Mutations in a minibinder modelled against a Streptomyces aminotransferase

Target, a DegT/DnrJ/EryC1/StrS family aminotransferase from Streptomyces (possibly a single domain): MAIGEAGPGPARSGVRPKRLEDAVRDRLGRECVYVPSCRFGLFVALRHWCPPGGRVLMSPVNDDVVLFVVLAAGLRPVQAPLHPFDASIDADAVPDETWGSLSAVLTTNLYGNPDPAPGLRARCDALGIPLFEDGAHAIGSEVGGRPVGAWGDASVFSLSKHAGARTGGILALANPDRSTAVREACAALLAP

Starting design, a 63-residue minibinder: MKRRRIKEIFKKLKDDFKEYKDETGSMNEAVEYLYKKHPGDIKELIKIFDTNPKEVIRDIFDI

This is the structural model for those sequences.
């Protein structure tokens, strides 16, 4: 996957890494919104989908910053049980009462060990709640015959570091009809 | 001063969360602890993100 311009700094400001964004868009077949960071994209998605005080099922082995993104969105993290052999989310070990209390599920997708998106997608569909995929460490990974990021209502990816290129993220949306509202939410948060 | 205050809140919450999670082995218990001990800081964190100037997002979201 080709990444955006690398150089000693002349084009850093205002230049997007178009090649990586295009590669993500082509791989996922989804509407992609360029965001300043993966974590910013996740914050926007959480606020867009979840009611205040909502409970978000998430892995306890996430980077602690992800937890604080959830708290900052006004939401309550809820610890997912993990399979011992690969530390992926064990959806079958989540009590029914816990499922019934959730506003969303957020996957972690550790390197080489994606969360079980097909089962999580099915559970979220049955409950009418969103599934979010944190793909920051999972570009190129697959689960259930699809790319990581192609299962959730929204997914986020971290763009690679490049000398002379802006860092950033991608927020990919299953339903392109949400694109306008999501872009407006991003713009409002970034306004001077 | 606003950026310093944000960094102080974030560091306090992260340090206490990590310590408590390491002691208990439980993210759920660590989250409950933060709400019990630092409810004002959590509310302020939420408020900062509701009213963020662009420049402070970097210190929290690692942009």
């Amino acid at each position: 996957m080709a990444i955006g311009e690398a150089g000693p700094g002349p084009a850093r400001s205002g230049v997007r890494p178009k090649r990586l964004e295009d590669a993500v868009r082509d791989r996922l077949g989804r509407e992609c919104v360029y965001v300043p960071s993966c974590r910013f994209g996740l914050f926007v998605a959480l606020r867009h989908w979840c009611p205040p005080g909502g409970r978000v099922l998430m892995s306890p082995v996430n980077d602690d910053v992800v937890l604080f993104v959830v708290l900052a969105a006004g939401l309550r993290p809820v610890q997912a049980p993990l399979h011992p052999f690969d530390a992926s989310i064990d959806a079958d070990a989540v009590p029914d009462e816990t499922w019934g209390s959730l506003s969303a599920v957020l996957t972690t997708n550790l390197y080489g060990n994606p969360d079980p998106a097909p089962g999580l997608r099915a559970r979220c569909d049955a409950l009418g709640i969103p599934l979010f995929e944190d793909g920051a460490h999972a570009i190129g990974s697959e689960v259930g015959g699809r790319p990581v990021g192609a299962w959730g209502d929204a997914s986020v990816f971290s763009l690679s570091k490049h000398a002379g290129a802006r860092t950033g993220g991608i927020l990919a949306l299953a339903n392109p009809d949400r694109s306008t509202a999501v872009r407006e939410a991003c713009a409002a948060l970034l306004a001077p | 001063m606003k950026r310093r205050r944000i960094k102080e809140i974030f560091k306090k919450l992260k340090d206490d969360f990590k310590e408590y999670k390491d002691e208990t082995g439980s993210m759920n218990e660590a989250v409950e602890y933060l709400y019990k001990k630092h409810p004002g800081d959590i509310k302020e964190l939420i408020k900062i993100f509701d009213t963020n100037p662009k420049e402070v997002i970097r210190d929290i979201f690692d942009i």

The site is a largely hydrophobic surface formed by the target's Phe40, Phe43, Val65, Leu67, Phe68, Val69, Leu71 and Ala72. Around it lie the charged Arg39, Arg47 and Asp64, a strand running from Arg76 to Gln79, and Leu189 and Leu190 near the end of the chain. The binder meets this surface with four helices. All structures and binding effects described here come from computation, not experiment.

Trial 1 introduces F61L in helix 4, with little predicted change in binding. Phe61 rests against the target's Arg39, Phe43 and Val69, whereas leucine only grazes Ser37 and Arg39. The binder's Ile63 also leaves target Pro36. These losses seem to cost little, and the starting design remains the best design so far.

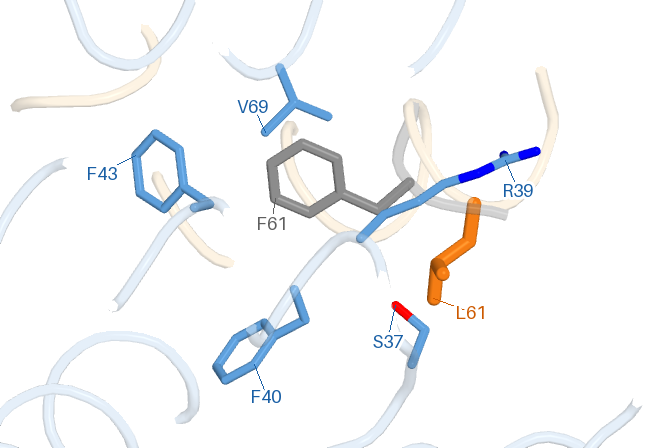
F61L beside target Arg39, Phe43 and Val69, with the old side chain in gray, the new one in orange and target residues in blue. Throughout, dashed lines are the polar contacts of just the one model drawn; some don't hold up in repeat predictions, and the text doesn't count them.

In trial 2, Y35L in helix 2 is predicted to impair binding. Tyr35 lies against the target's Leu71 and Arg76, but leucine reaches only Arg76, and the binder's Val31 loses its own contact with that arginine. The long aromatic side chain probably covers this edge of the site more fully. Tyr35 is retained.

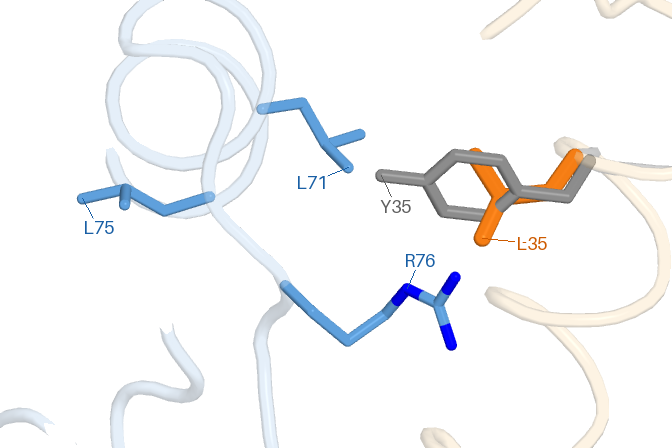
Y35L with target Leu71, Leu75 and Arg76.

Trial 3 tests F17K in helix 1, and the variant is expected to be a weaker binder. Phe17 touches the target's Asp64, Leu67 and Phe68. Lysine forms a salt bridge with Asp64 and keeps Leu67, but gives up Phe68. The binder shifts, breaking the hydrogen bond from its Lys21 to the backbone of target Pro60. The new charge pair apparently cannot replace the aromatic packing, and the mutation is dropped.

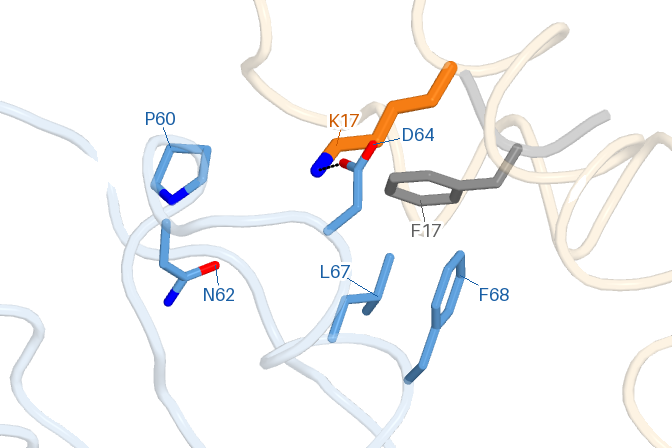
F17K with target Asp64, Leu67 and Phe68.

The mutation in trial 4, L13Y, is predicted to impair binding severely and is discarded. Leu13, in helix 1, sits against the target's Phe68. With tyrosine the binder cannot be placed reliably, so there are no new contacts to interpret. The bulky, polar-tipped ring may not fit the space that leucine fills.

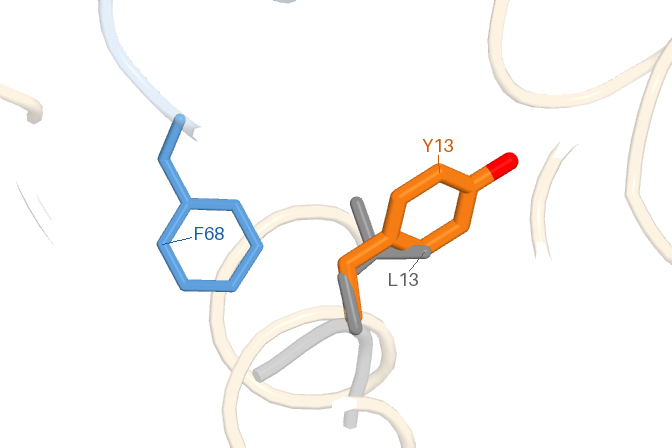
L13Y near target Phe68.

Trial 5 places L13M at the same position and leaves predicted binding about the same. Methionine keeps the contact with target Phe68, and the binder's Lys21 gains a salt bridge to target Asp64. A flexible hydrophobic side chain of similar size seems an adequate substitute but offers no clear advantage, so Leu13 stays.

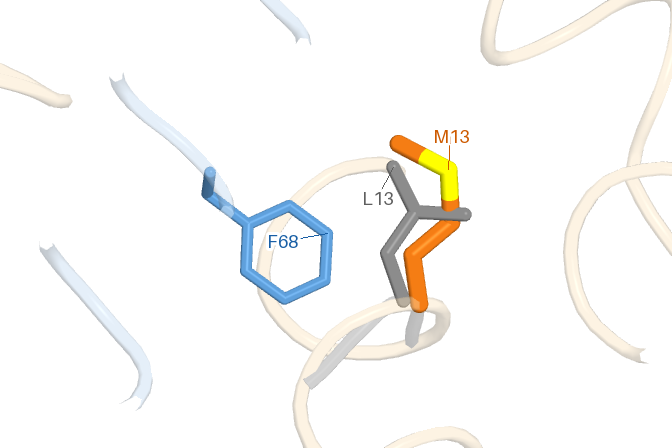
L13M near target Phe68.

With I60L in helix 4, the design in trial 6 is expected to be a weaker binder. Ile60 has no consistent contact with the target, and leucine merely brushes Val65 and Val69. Elsewhere, binder Phe17 loses target Phe68 and binder Val31 loses target Arg76. The altered branching may disturb how the helices sit together, and the mutation is not kept.

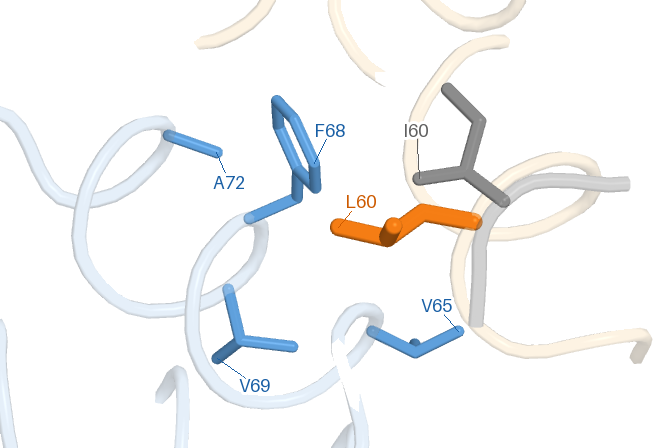
I60L with target Val65, Phe68, Val69 and Ala72.

In trial 7, K54R in helix 4 is predicted to improve binding. Lys54 lies along the target's Leu190. Arginine preserves that contact and adds a hydrogen bond to the backbone of the same residue. Its longer reach and hydrogen-donating guanidinium group may suit an exposed backbone carbonyl. This variant becomes the best design so far.

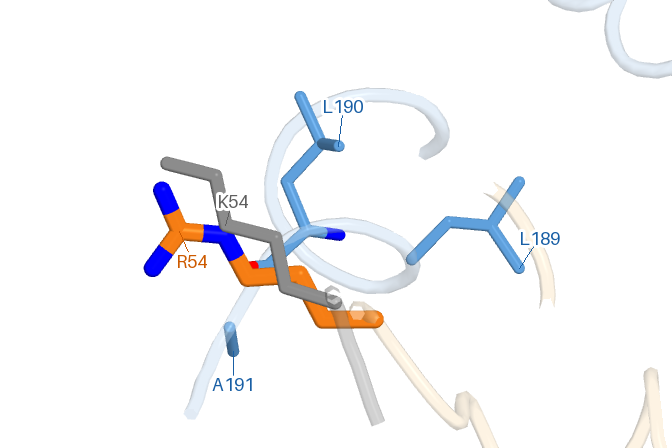
K54R with target Leu189, Leu190 and Ala191.

Trial 8 makes L13D, which is expected to give a much weaker binder. Aspartate still touches target Phe68, as leucine does, so the contacts alone do not explain the result. A likely cause is the cost of shielding a carboxylate from water beside a nonpolar ring. Leu13 is again retained.

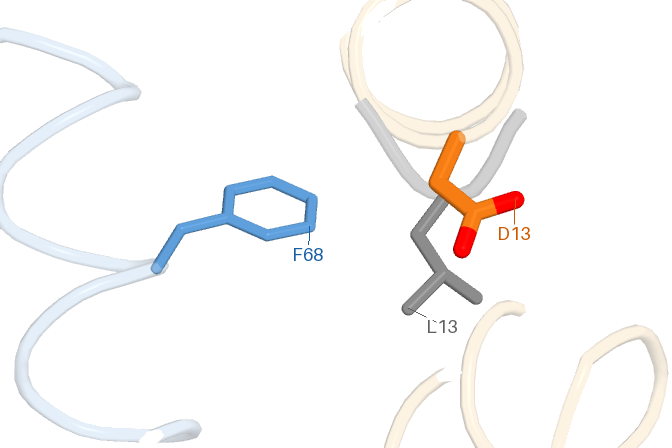
L13D near target Phe68.

Trial 9 combines F10Y, F17Y and P53A, which together are predicted to improve binding. Tyr10 keeps the phenylalanine's contact with target Phe68. Phe17 touches only Asp64 and Leu67 in the preceding best design, whereas Tyr17 also reaches Phe68. Ala53 meets target Leu189, where proline has no lasting contact, and binder Met27 gains target Met58. The tyrosines preserve aromatic packing, and alanine may suit helix 4, but the gain cannot be assigned to any one mutation. All three are carried forward.

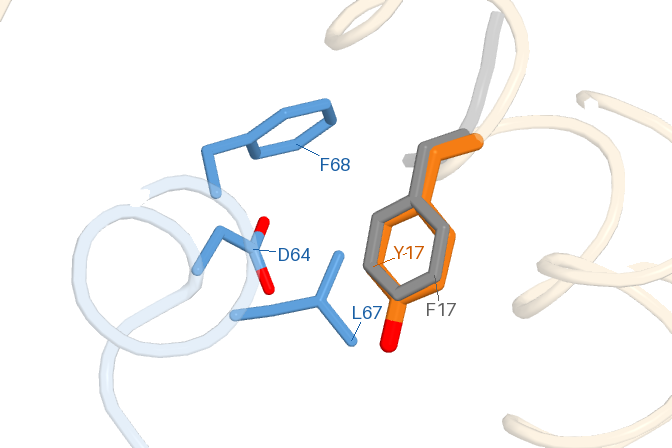
F17Y with target Asp64, Leu67 and Phe68.

Y17L, in trial 10, is predicted to impair binding. Of the tyrosine's partners on the target, Asp64, Leu67 and Phe68, leucine keeps only Leu67. The binder shifts, its Leu13 and Lys14 leave Phe68, and its Lys21 loses the hydrogen bond to Pro60, although binder Leu45 gains Phe68 and Leu71. Taken with F17K, this suggests that an aromatic ring here holds helix 1 in place. Tyr17 stays.

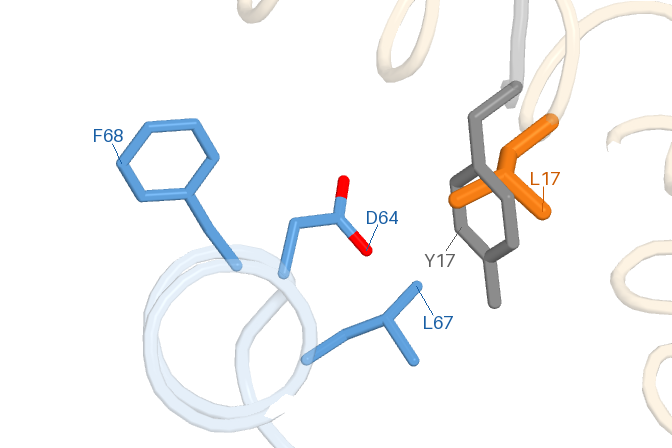
Y17L with target Asp64, Leu67 and Phe68.

Trial 11 shortens a side chain in helix 4 with I60V, and predicted binding is essentially unchanged. Neither residue makes a persistent contact with the target, which may be why the loss of a methyl group is tolerated in this design. The mutation is not adopted.

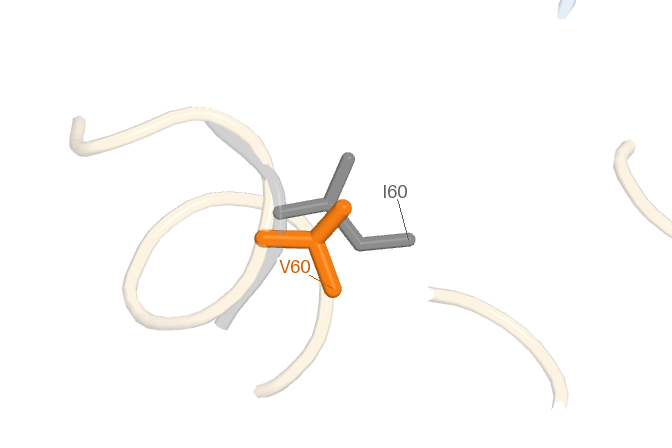
I60V, with no target residue near enough to be drawn.

In trial 12, I6L in helix 1 has no appreciable effect on predicted binding. Neither isoleucine nor leucine engages the target consistently, and the two are alike in size and hydrophobicity. The design keeps Ile6.

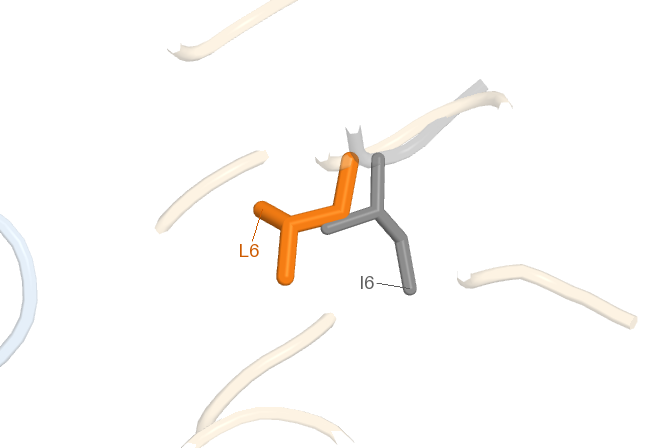
I6L, with no target residue within drawing range.

The variant in trial 13 carries the reversion R54K and is expected to bind about as well as the best design so far. Both side chains lie against target Leu190, and in this background arginine does not show the backbone hydrogen bond seen in trial 7. Its advantage may therefore depend on the surrounding residues. Arg54 is retained.

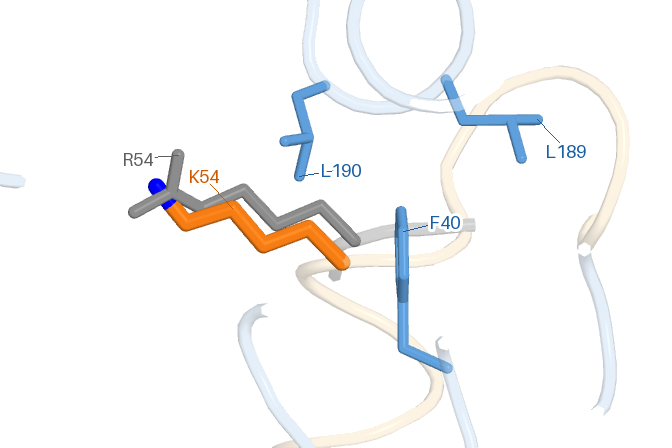
R54K with target Phe40, Leu189 and Leu190.

Trial 14 introduces F61Q, and the result is expected to be a stronger binder. Here Phe61 touches the target's Arg39, Val65, Phe68 and Val69 and makes a backbone hydrogen bond to Arg39, while glutamine touches only Val65. Binder Ala53 trades target Leu189 for Phe40 and Phe43, Arg54 gains target Pro36, and Tyr17 loses target Asp64. The contacts at position 61 do not explain the gain, though removing the ring may let helix 4 settle differently. This is now the best design so far.

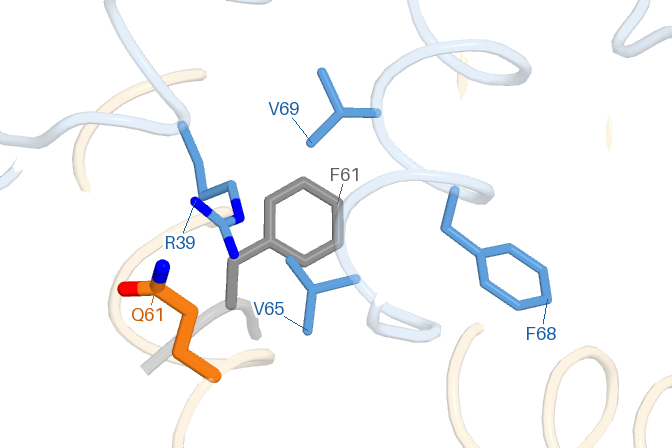
F61Q with target Arg39, Val65, Phe68 and Val69.

In trial 15, K14S in helix 1 is predicted to impair binding. Lys14 reaches the target's Asp64 and Phe68, but serine touches only Phe68. The salt bridge from binder Lys18 to Asp64 disappears, as do the contacts of Arg54 with target Pro36 and Phe40, although Tyr17 regains Asp64. Lysine probably suits this spot because its hydrocarbon stem can lie on the ring while its charge stays near the acid. Lys14 is kept.

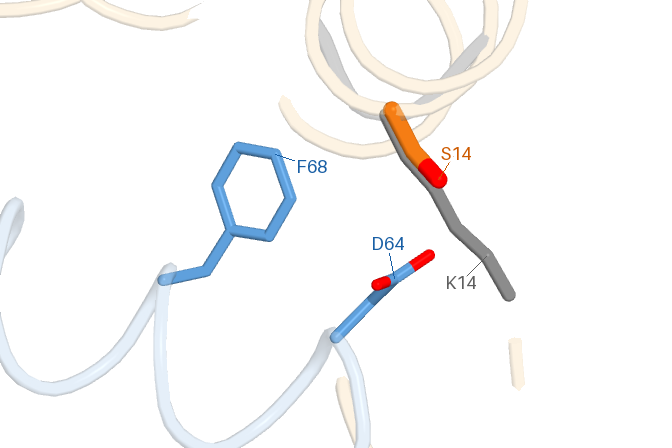
K14S with target Asp64 and Phe68.

Trial 16 applies I60V to the current design, giving what is expected to be a weaker binder. Ile60 now rests on target Val65, which the shorter valine hardly reaches. Binder Lys14 also loses target Asp64, while Ala53 regains Leu189. The methyl group that is dispensable in trial 11 seems to matter once it faces the target, and Ile60 stays.

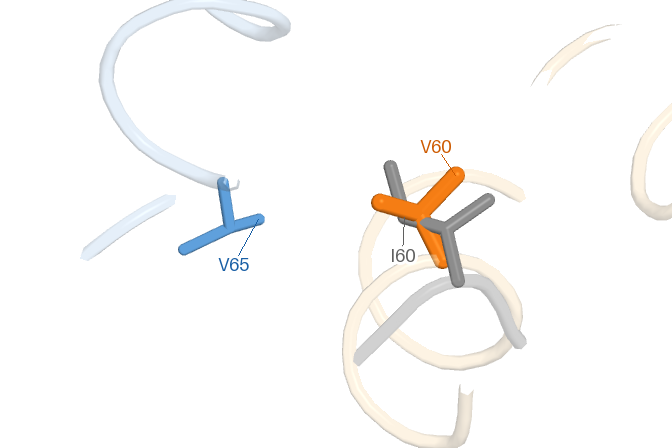
I60V near target Val65.

In trial 17, Q61L is predicted to improve binding and is adopted. Glutamine touches target Val65, whereas leucine lies against Arg39 and Phe40. Binder Tyr17 regains target Asp64, Arg54 recovers its hydrogen bond to the Leu190 backbone, and Ala53 returns from Phe40 and Phe43 to Leu189. A medium-sized nonpolar side chain plausibly suits Phe40 and the stem of Arg39. Leucine makes only marginal contact in trial 1 and brings no predicted gain there, so its value appears to depend on the intervening mutations.

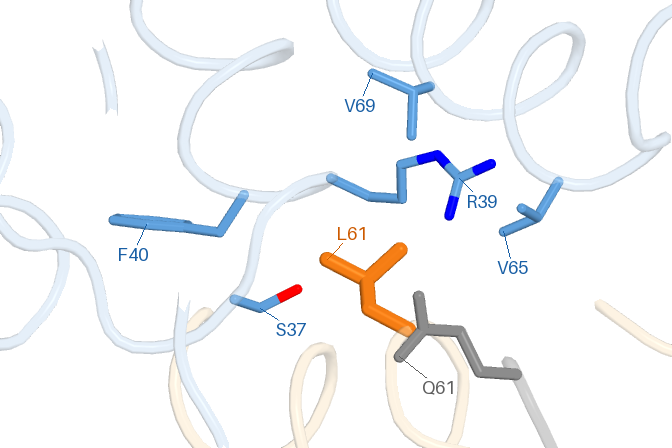
Q61L with target Arg39, Phe40 and Val65.

The design from trial 17 is the best overall. It differs from the start by F10Y, F17Y, P53A, K54R and F61L, has a confidently modelled interface, and is expected to be a much stronger binder.

Final design: MKRRRIKEIYKKLKDDYKEYKDETGSMNEAVEYLYKKHPGDIKELIKIFDTNAREVIRDILDI

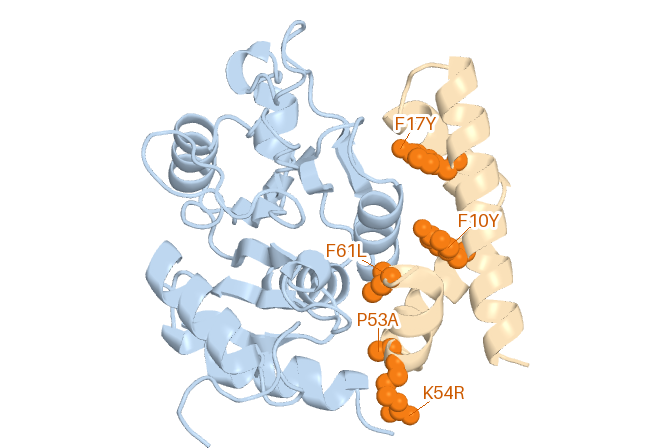
The final complex, with the target in pale blue, the binder in pale orange and side chains that differ from the start as orange spheres.

The predictions favor a binder that surrounds the target's Phe68, here with Tyr10, Leu13, Lys14, Tyr17, Leu34 and Leu45. Position 13 is best served by a medium-sized hydrophobic residue, leucine or methionine, and position 17 by an aromatic ring spanning target Asp64, Leu67 and Phe68. Lysine is preferred at 14, near Asp64, and tyrosine at 35, over Leu71 and Arg76. In helix 4, the favored set is isoleucine at 60, leucine at 61 against Arg39 and Phe40, and arginine at 54 beside Leu190, although these preferences vary with the background and lysine can serve at 54.

Other binder positions support the modelled interface but are untested by mutation. Met27 and Asn28 hydrogen-bond to target Gln79, Phe49 covers Phe43, Val69 and Ala72, Ile57 meets Phe40, and Asp50 pairs with Arg47. The predictions argue most strongly against aspartate or tyrosine at 13. They also disfavor giving up the ring at 17, even for a salt bridge, shortening the side chains at 14 or 35, and replacing Ile60.